# Shaping an antibody Fv against a 3-keto-disaccharide hydrolase domain

The starting design was an antibody Fv whose heavy and light variable domains both rested against the target, a 3-keto-disaccharide hydrolase domain-containing protein from Phragmitibacter flavus. All structures and mutational effects described here came from computation, not from experiment.

Target sequence: MIKFAAFLLLFGIASVQAESKSFEFNFDDWPEGQPKEEAFVVDGKFSITAKDGNKALVAEVGELVEACVLLGDSARGSASIQAKVFSSRKGRSLPRYSIGVHGQSGYRLVVAPAQKQLQLTKSDEVVKSVPLEWPNEAWFHVKLEVKQLGEKQWTITAKAWADGVEEPTEGQMVHEDATLRGQGKCSLWATPYSGTPIYFDDVKIAISLE

Starting design: VH: DVQLQESGPSLVKPSQTLSLTCSVTGDSVGTNYYSWIRKFPGNRLEYMGYVFYDGKAFYNPSLKSRISITRDTSKNQYYLDLNSVTTEDTATYYCANGSLAYWGQGTLVTVSA VL: DIVLTQSPATLSVTPGNSVSLSCRASQSIGSTLHWYQQKSHESPRLLIKAAKLLESGIPSRFSGSGSGTDFTLSINSVETEDFGMYFCQQSYTGLRTFGGGTKLEIK

Predicted complex (target, then binder):
Amino acid sequence: MIKFAAFLLLFGIASVQAESKSFEFNFDDWPEGQPKEEAFVVDGKFSITAKDGNKALVAEVGELVEACVLLGDSARGSASIQAKVFSSRKGRSLPRYSIGVHGQSGYRLVVAPAQKQLQLTKSDEVVKSVPLEWPNEAWFHVKLEVKQLGEKQWTITAKAWADGVEEPTEGQMVHEDATLRGQGKCSLWATPYSGTPIYFDDVKIAISLE
Amino acid sequence: DVQLQESGPSLVKPSQTLSLTCSVTGDSVGTNYYSWIRKFPGNRLEYMGYVFYDGKAFYNPSLKSRISITRDTSKNQYYLDLNSVTTEDTATYYCANGSLAYWGQGTLVTVSA
Amino acid sequence: DIVLTQSPATLSVTPGNSVSLSCRASQSIGSTLHWYQQKSHESPRLLIKAAKLLESGIPSRFSGSGSGTDFTLSINSVETEDFGMYFCQQSYTGLRTFGGGTKLEIK
């Protein structure tokens, strides 16, 4: 009896915490071809196509160096994006792709196989990197979270893991930022120039409404 | 902040090679890609091509095999060479980043005898 | 090549009035069209990304619309600092192309 009353008081206090909004894109109910307008293409050409019975958002091969699509709603506070990505090399040409938060100038988690690195960038500048073993012709999971803990206290967490493995509890990169003023939608980025299509699926986005 | 600055001759004679340098600060030519664009008299802009961080380049087909775009990561510079120029190559030449969000100030190159 | 046709070539306007500039693509490019301003003796300045996304630091009197082949840049209540050249540019393919420009001048 008393524990229920205390739990109810915690729910009342919890209602003061920031609300969040989430978006999920598995693309299964999207027609093949041109993506729906919820996938707001900034650069390059994207399509919905089947891969092994699942629909995915695909950055099409081309001579454009970098293609970009925006997803979800614009956020100023905490934001996270997670996706699984299938990519292949073509001879010595390796793919490159990333996920991002807070628009085109925000933080991005970059998978850079040619440099053997997983990179965290802010406004296109590398702020942290770790060694990467990129899986050719396989799905690979990536997650980027920017969490606001205070007015001048931001924590950026990046994870990457092989398909079929449980999500790590700890980030492979953790970075602190005291001056972040990011705003914008989450993003997916790919390098059509690398010569093979890059498939995105199971995209999950969460943003703070504060 | 990314900054770009063009340098090179302002006068080139017909049939010579036009050679320009772009110096980049605030970003790395070894981790990104960079473009050359030119603006003709009469305000027509032409995208000339880019060099990617792995040294590969893309060229506007209209420039055929006259163009070369290269880079030097140790100097954080990239270069434009345009062979066999004519008076029709007189233009203001710009370097820019790959997304064309950051541009140099531009340098006028006149091709004249 | 994707041809971008801008109209009008020249637009004379009294400060305080509103204007619209047109860019038409020779094929569908979705929303991969961008708008630039270039004033005399300056390099191009990105105003609008992806047809309608206003760049940071650009005044809210600028707006963009359109998709596919027809695009519009609008300036609500033109100010004296807005006079100059305006270009559209596409990033649908690796060979980027520009429109011929619209000169915005004082009436």

Binder residues carry the prefix H: or L: for the heavy or light chain, and target residues have no prefix. Numbering is sequential along each chain and follows no antibody scheme.

The heavy chain gathered aromatic side chains around a hydrophobic patch. H:Tyr33, H:Tyr50 and H:Phe52 lay against Val65, and the latter two joined H:Lys56 on Tyr193. H:Tyr50 also hydrogen-bonded to the backbone of Glu63.

The light chain followed the stretch from Phe40 to Lys45. L:Ser31, L:Ala50, L:Lys52 and L:Leu53 surrounded Phe40, while Asp43 took hydrogen bonds from L:His34 and L:Ser91 and formed a salt bridge with the framework residue L:Lys49. Each candidate was built on the best design so far, called the current lead, and compared with it.

## Around Phe40, Asp43 and Glu63

The first candidate combined H:Y50L, L:H34K and L:G94V. The model suggested that these mutations left affinity for the target far lower than before. No reliable bound arrangement emerged, so the new contacts were unknown. Leucine could not have supplied the hydrogen bond from H:Tyr50 to Glu63, lysine altered a partner of Asp43, and valine added bulk beside Glu63 and Leu64. Any of these might have been responsible, and the starting design remained the current lead.

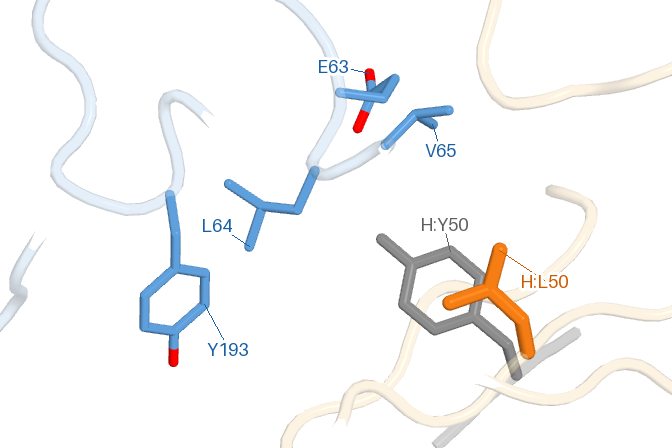
The H:Y50L site beside Glu63, Leu64, Val65 and Tyr193, with the old side chain in gray, the new one in orange and target residues in blue. Each close-up shows one of several predicted models, with close polar atoms joined by dashes; the text counts only contacts that most of the models share.

For the L:S31N candidate, the interface was predicted to bind better. In CDR-L1, serine had touched Phe40 and hydrogen-bonded to the backbone of Val41. Asparagine kept the Phe40 contact but lost the hydrogen bond, so the contacts did not explain the gain. The mutation was carried forward.

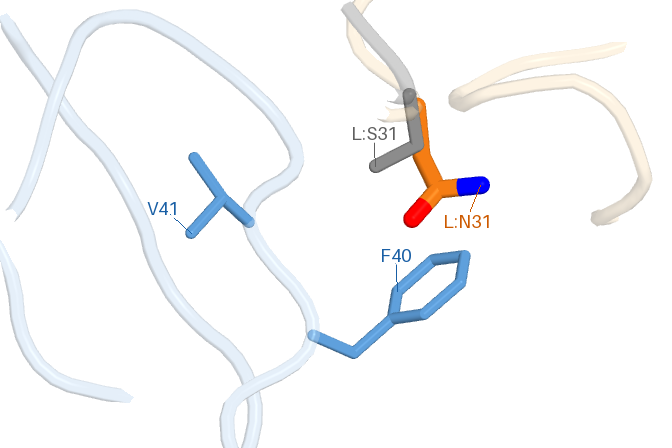
The L:S31N site beside Phe40 and Val41.

When L:H34V was evaluated, its computed effect on binding was strongly unfavorable. Histidine had hydrogen-bonded to Asp43, whereas the shorter, nonpolar valine made no lasting contact with the target. L:Lys49 also lost its salt bridge to Asp43 and its packing against Val42. Covering a carboxylate while withdrawing its polar partners is generally costly, which may have been the problem here. Histidine was retained.

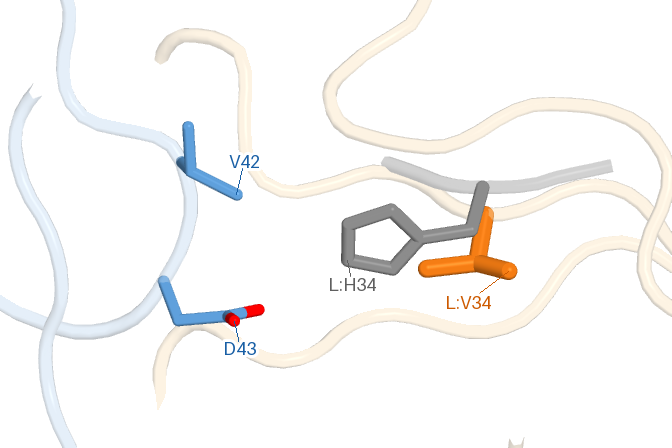
The L:H34V site with Val42 and Asp43.

In predicted binding, L:G94L made the candidate far inferior to the current lead. This CDR-L3 glycine had only grazed Glu63 and Leu64, yet with leucine the Fv could not be placed reliably on the target. Glycine takes up little room and permits backbone angles that other residues resist, and either property might have mattered. The mutation was discarded, and its result cast suspicion on the valine tried earlier at this position.

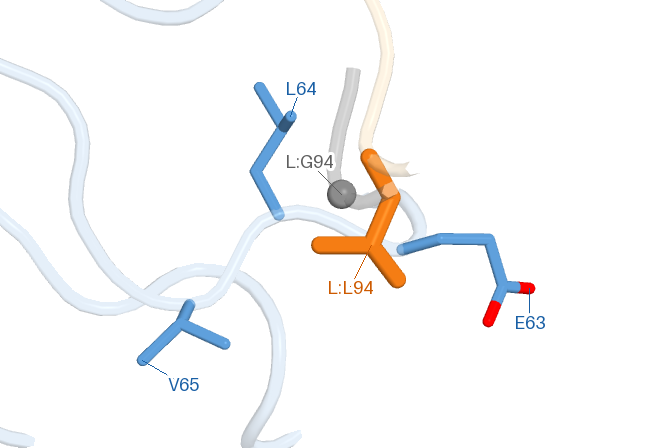
The L:G94L site near Glu63, Leu64 and Val65.

Candidate H:F58L behaved in the model as an improved binder. The CDR-H2 phenylalanine had rested against Glu63, while leucine made no persistent contact in this candidate. Packing of H:Tyr53 on Gln115 and of L:Ser91 on Asp43 also disappeared. An aromatic ring may have been a poor neighbor for the acidic side chain, but the contacts alone gave no reason for the gain. This candidate became the current lead.

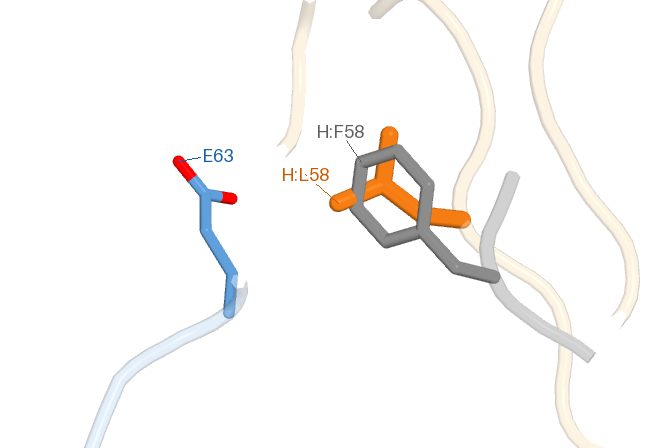
The H:F58L site next to Glu63.

## The Val65 and Tyr193 patch

The next candidate carried H:G30L, H:T31I and H:F52I, which together left modelled affinity higher than before. H:Leu30 only brushed Gln115, as glycine had. H:Thr31 had touched Gln115 and hydrogen-bonded through its backbone to Arg96, whereas isoleucine lay against Val126. H:Ile52 preserved the contacts of phenylalanine with Val65 and Tyr193 but no longer reached Thr191. Aliphatic side chains plausibly suited this partly hydrophobic surface, although the comparison could not apportion the credit. All three mutations were kept.

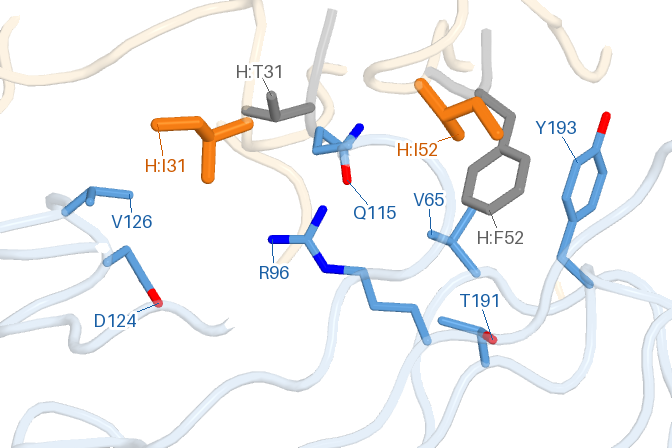
H:F52I and H:T31I among Val65, Arg96, Gln115, Val126, Thr191 and Tyr193.

With H:Y33W, the interface was predicted to bind about as well as before. Tryptophan packed against Val65 just as tyrosine had, and its larger ring system found no new partner. Either aromatic residue apparently sufficed to cover the small valine side chain, and the current lead kept tyrosine.

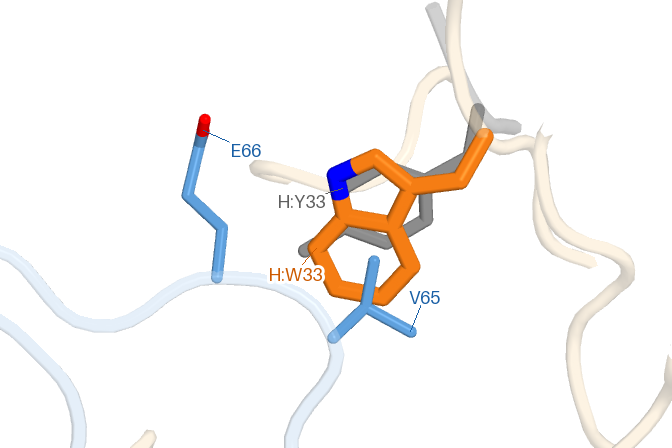
The H:Y33W site with Val65 and Glu66.

H:I52L, H:Y53I and L:G94S were evaluated together, and the prediction for binding was strongly unfavorable. H:Leu52 held Tyr193 but lost Val65, while H:Ile53 stayed against Arg96 as tyrosine had. L:Ser94 formed hydrogen bonds with Glu63 and the backbone of Leu64, and H:Asn32 gained a contact with Asp124. The added bonds may have failed to repay poorer packing on Val65 or strain from replacing glycine. The causes could not be separated, and none of the mutations was adopted.

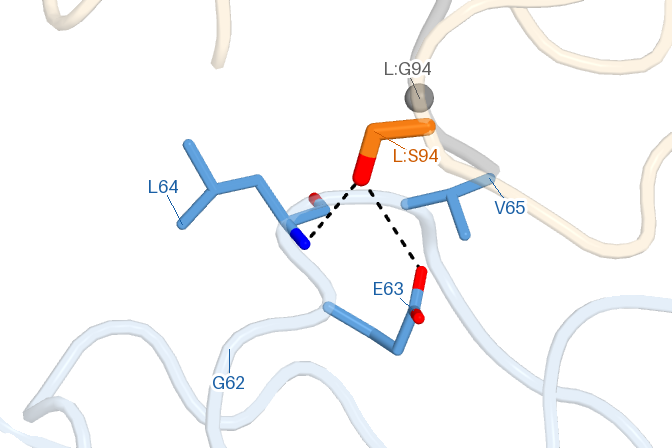
The L:G94S site along Gly62, Glu63, Leu64 and Val65.

## CDR-L1, CDR-H2 and CDR-L3

L:T32L was expected to make the binder far inferior to the current lead. Threonine had fitted against Val42 and Asp43, in the middle of the stretch held by the light chain, and with leucine no dependable complex was found. The longer side chain may have crowded this segment, or the loss of a hydroxyl beside Asp43 may have been costly. Threonine stayed.

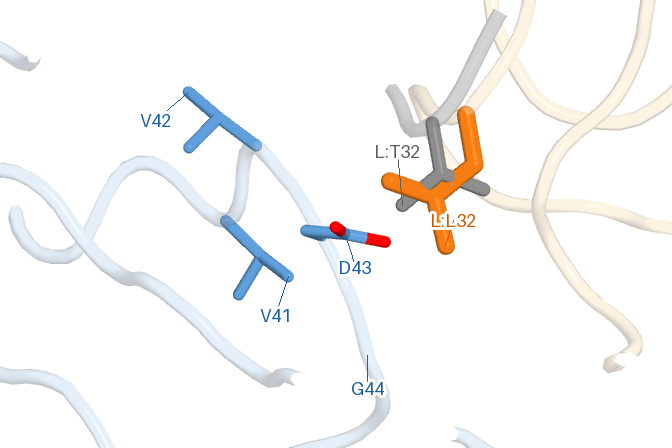
The L:T32L site facing Val41, Val42, Asp43 and Gly44.

Candidate H:Y53D emerged from the calculation as an improved binder. Tyrosine had leaned on Arg96, whereas aspartate had no regular partner on the target. In the neighboring loop, H:Leu30 gained packing against Thr121 and H:Ile31 against Arg96, although L:Lys49 lost its salt bridge to Asp43. Removing the ring perhaps let CDR-H1 settle closer. A negative charge near Arg96 might also have helped, but no salt bridge between them appeared. The mutation joined the current lead.

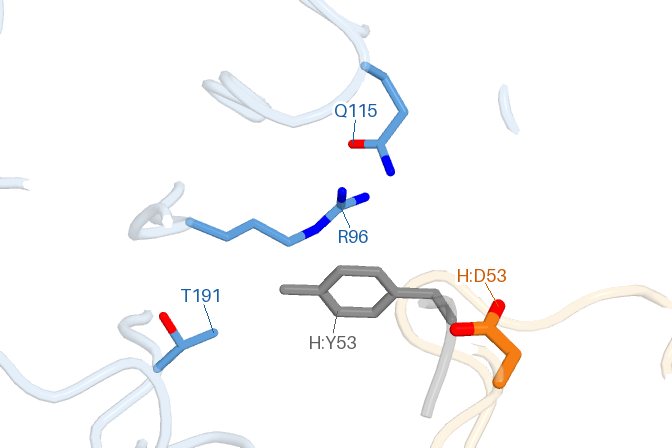
The H:Y53D site with Arg96, Gln115 and Thr191.

The model indicated that H:I52E left affinity much lower than before. Isoleucine had packed against both Val65 and Tyr193, and the glutamate candidate had no trustworthy placement. A carboxylate in this hydrophobic patch would probably have had to shed water with no opposite charge to compensate. Adjacent positions in CDR-H2 thus responded very differently to an acidic residue, and H:Ile52 was retained.

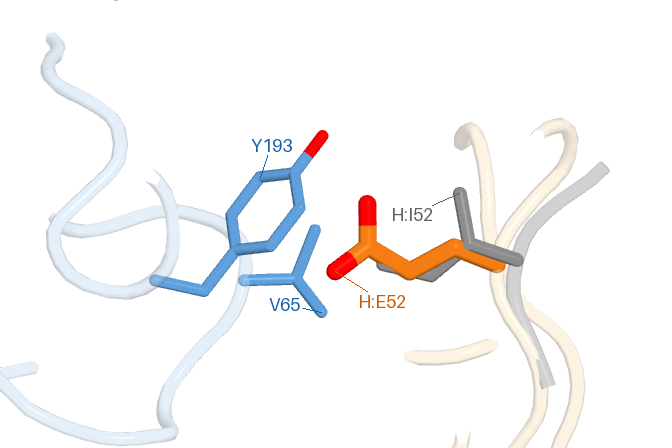
The H:I52E candidate laid onto the earlier design's pose, beside Val65 and Tyr193.

For the L:R96Y candidate, computed binding was essentially no different. L:Arg96 had scarcely reached Leu64, and tyrosine packed against it. Asp43 also recovered its hydrogen bond with L:His34, which had lapsed in the current lead, and its salt bridge with L:Lys49. The contacts did not reveal why these additions brought no gain, and the mutation was set aside.

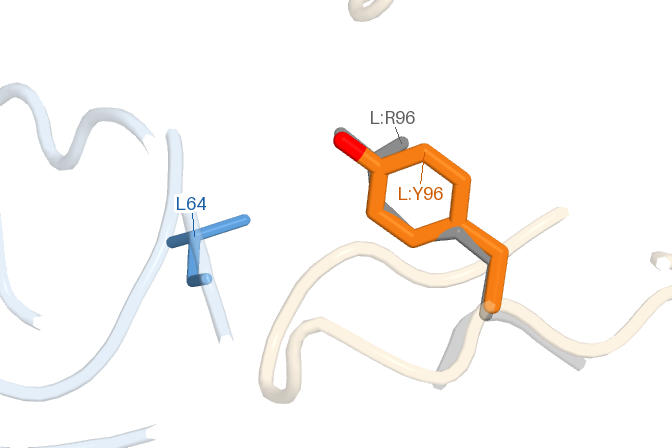
The L:R96Y site next to Leu64.

## The CDR-H1 edge

The reversion H:L30G was evaluated next, and its predicted effect on binding was unfavorable. Leucine had rested on Thr121, while glycine made no stable contact, and H:Ile31 lost its packing against Arg96 as well. This comparison isolated one member of the earlier triple mutation. At least alongside H:Asp53, leucine appeared to contribute, through its own packing or by steadying the loop, and it was kept.

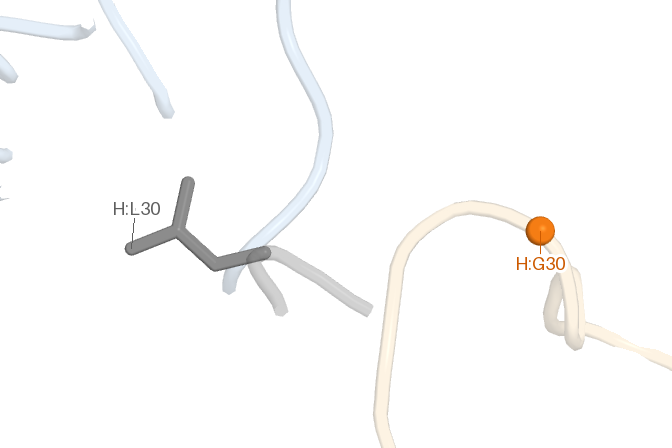
The H:L30G site with the old binder laid onto the new pose and no target residue near enough to be drawn.

H:L30W put the candidate roughly on par with the current lead in modelled binding. In place of the leucine contact with Thr121, tryptophan packed against Glu66, Arg96 and Val110, and its backbone hydrogen-bonded to Arg96. Taken with the glycine result, this suggested that the position benefited from a substantial hydrophobic side chain but gained nothing from bulk beyond leucine. The current lead was unchanged.

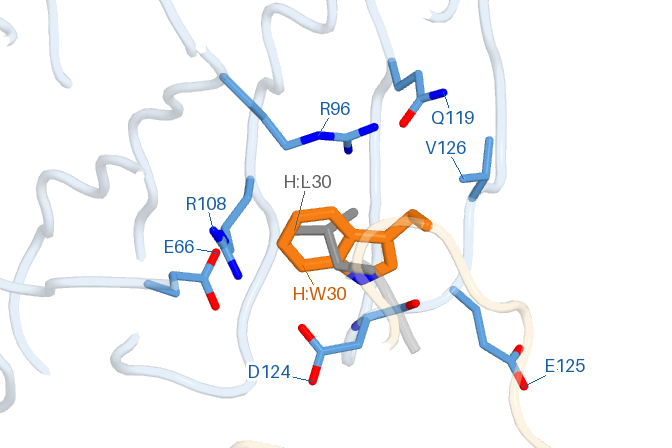
The H:L30W site amid target residues including Glu66, Arg96, Arg108 and Gln119.

## The light-chain face

Candidate L:N31W behaved computationally as a binder about equivalent to the current lead. Tryptophan preserved the contact of asparagine with Phe40 and extended to Glu37, and the salt bridge between L:Lys49 and Asp43 returned. The site seemed open enough for a large ring, but the wider contact brought no evident benefit. Asparagine remained.

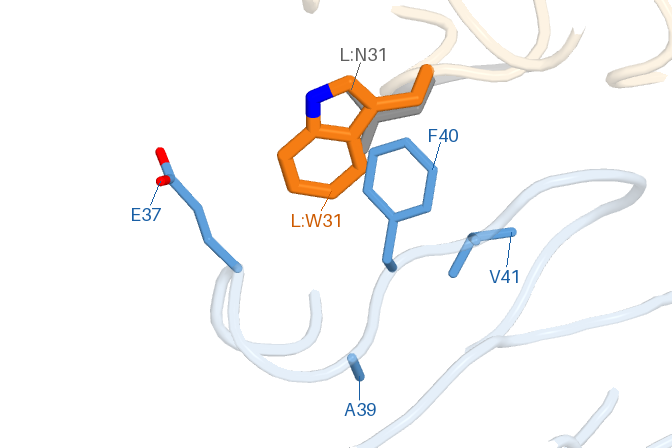
The L:N31W site with Glu37, Ala39, Phe40 and Val41.

According to the model, combining L:A50I, L:S91R and L:G94K left affinity far lower than before. L:Ala50 had sat against Phe40 and Val42, and L:Gly94 had skimmed Glu63 and Leu64. L:Ser91 had packed against Asp43 and hydrogen-bonded to it and to the backbones of Val42 and Gly44. With all three enlarged, no credible bound structure emerged. Positive charges might have seemed suited to Asp43 and Glu63, but crowding probably outweighed any attraction. No single mutation could be blamed, and all were rejected.

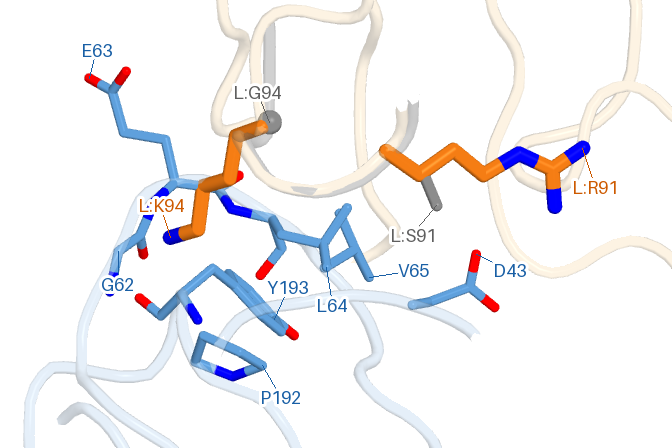
L:S91R and L:G94K laid onto the earlier design's pose, near Asp43, Glu63, Leu64 and Tyr193.

## The interface as a whole

The best design was the lead established by H:Y53D, which also carried H:G30L, H:T31I, H:F52I, H:F58L and L:S31N. It was predicted to bind far better than the starting design, and its interface was modelled with confidence.

Final design: VH: DVQLQESGPSLVKPSQTLSLTCSVTGDSVLINYYSWIRKFPGNRLEYMGYVIDDGKALYNPSLKSRISITRDTSKNQYYLDLNSVTTEDTATYYCANGSLAYWGQGTLVTVSA VL: DIVLTQSPATLSVTPGNSVSLSCRASQSIGNTLHWYQQKSHESPRLLIKAAKLLESGIPSRFSGSGSGTDFTLSINSVETEDFGMYFCQQSYTGLRTFGGGTKLEIK

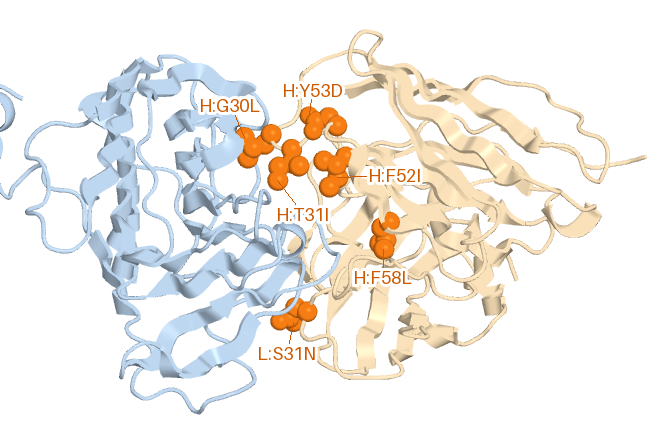
The whole final complex, with the target in pale blue, the binder in pale orange and side chains that differ from the start as orange spheres.

On the heavy chain, the predictions favored hydrophobic cover for Val65 and Tyr193. H:Ile31, H:Tyr33, H:Tyr50 and H:Ile52 surrounded the valine, while H:Ile52 and H:Lys56 met the tyrosine. Around this core, they favored leucine or tryptophan over glycine at H:30, aspartate over tyrosine at H:53, and leucine over phenylalanine at H:58, which touched Glu63 in the final model.

On the light chain, they favored a close fit along Phe40 to Lys45. L:Asn31, L:Ala50, L:Lys52 and L:Leu53 enclosed Phe40, the small polar residues L:Thr32 and L:Ser91 met Asp43, and L:Tyr92 lay against Lys45. Histidine was preferred to valine at L:34, even though its hydrogen bond came and went, and every candidate that replaced L:Gly94 fared far worse.

The changes to avoid were an acidic residue at H:52, a short nonpolar one at L:34 and added bulk at L:32 or L:94. Larger or new aromatic rings at H:30, H:33, L:31 and L:96 were tolerated without reward. Overall, the predictions favored side chains matched in size and polarity to their sites, and extra contacts alone did not make a better design.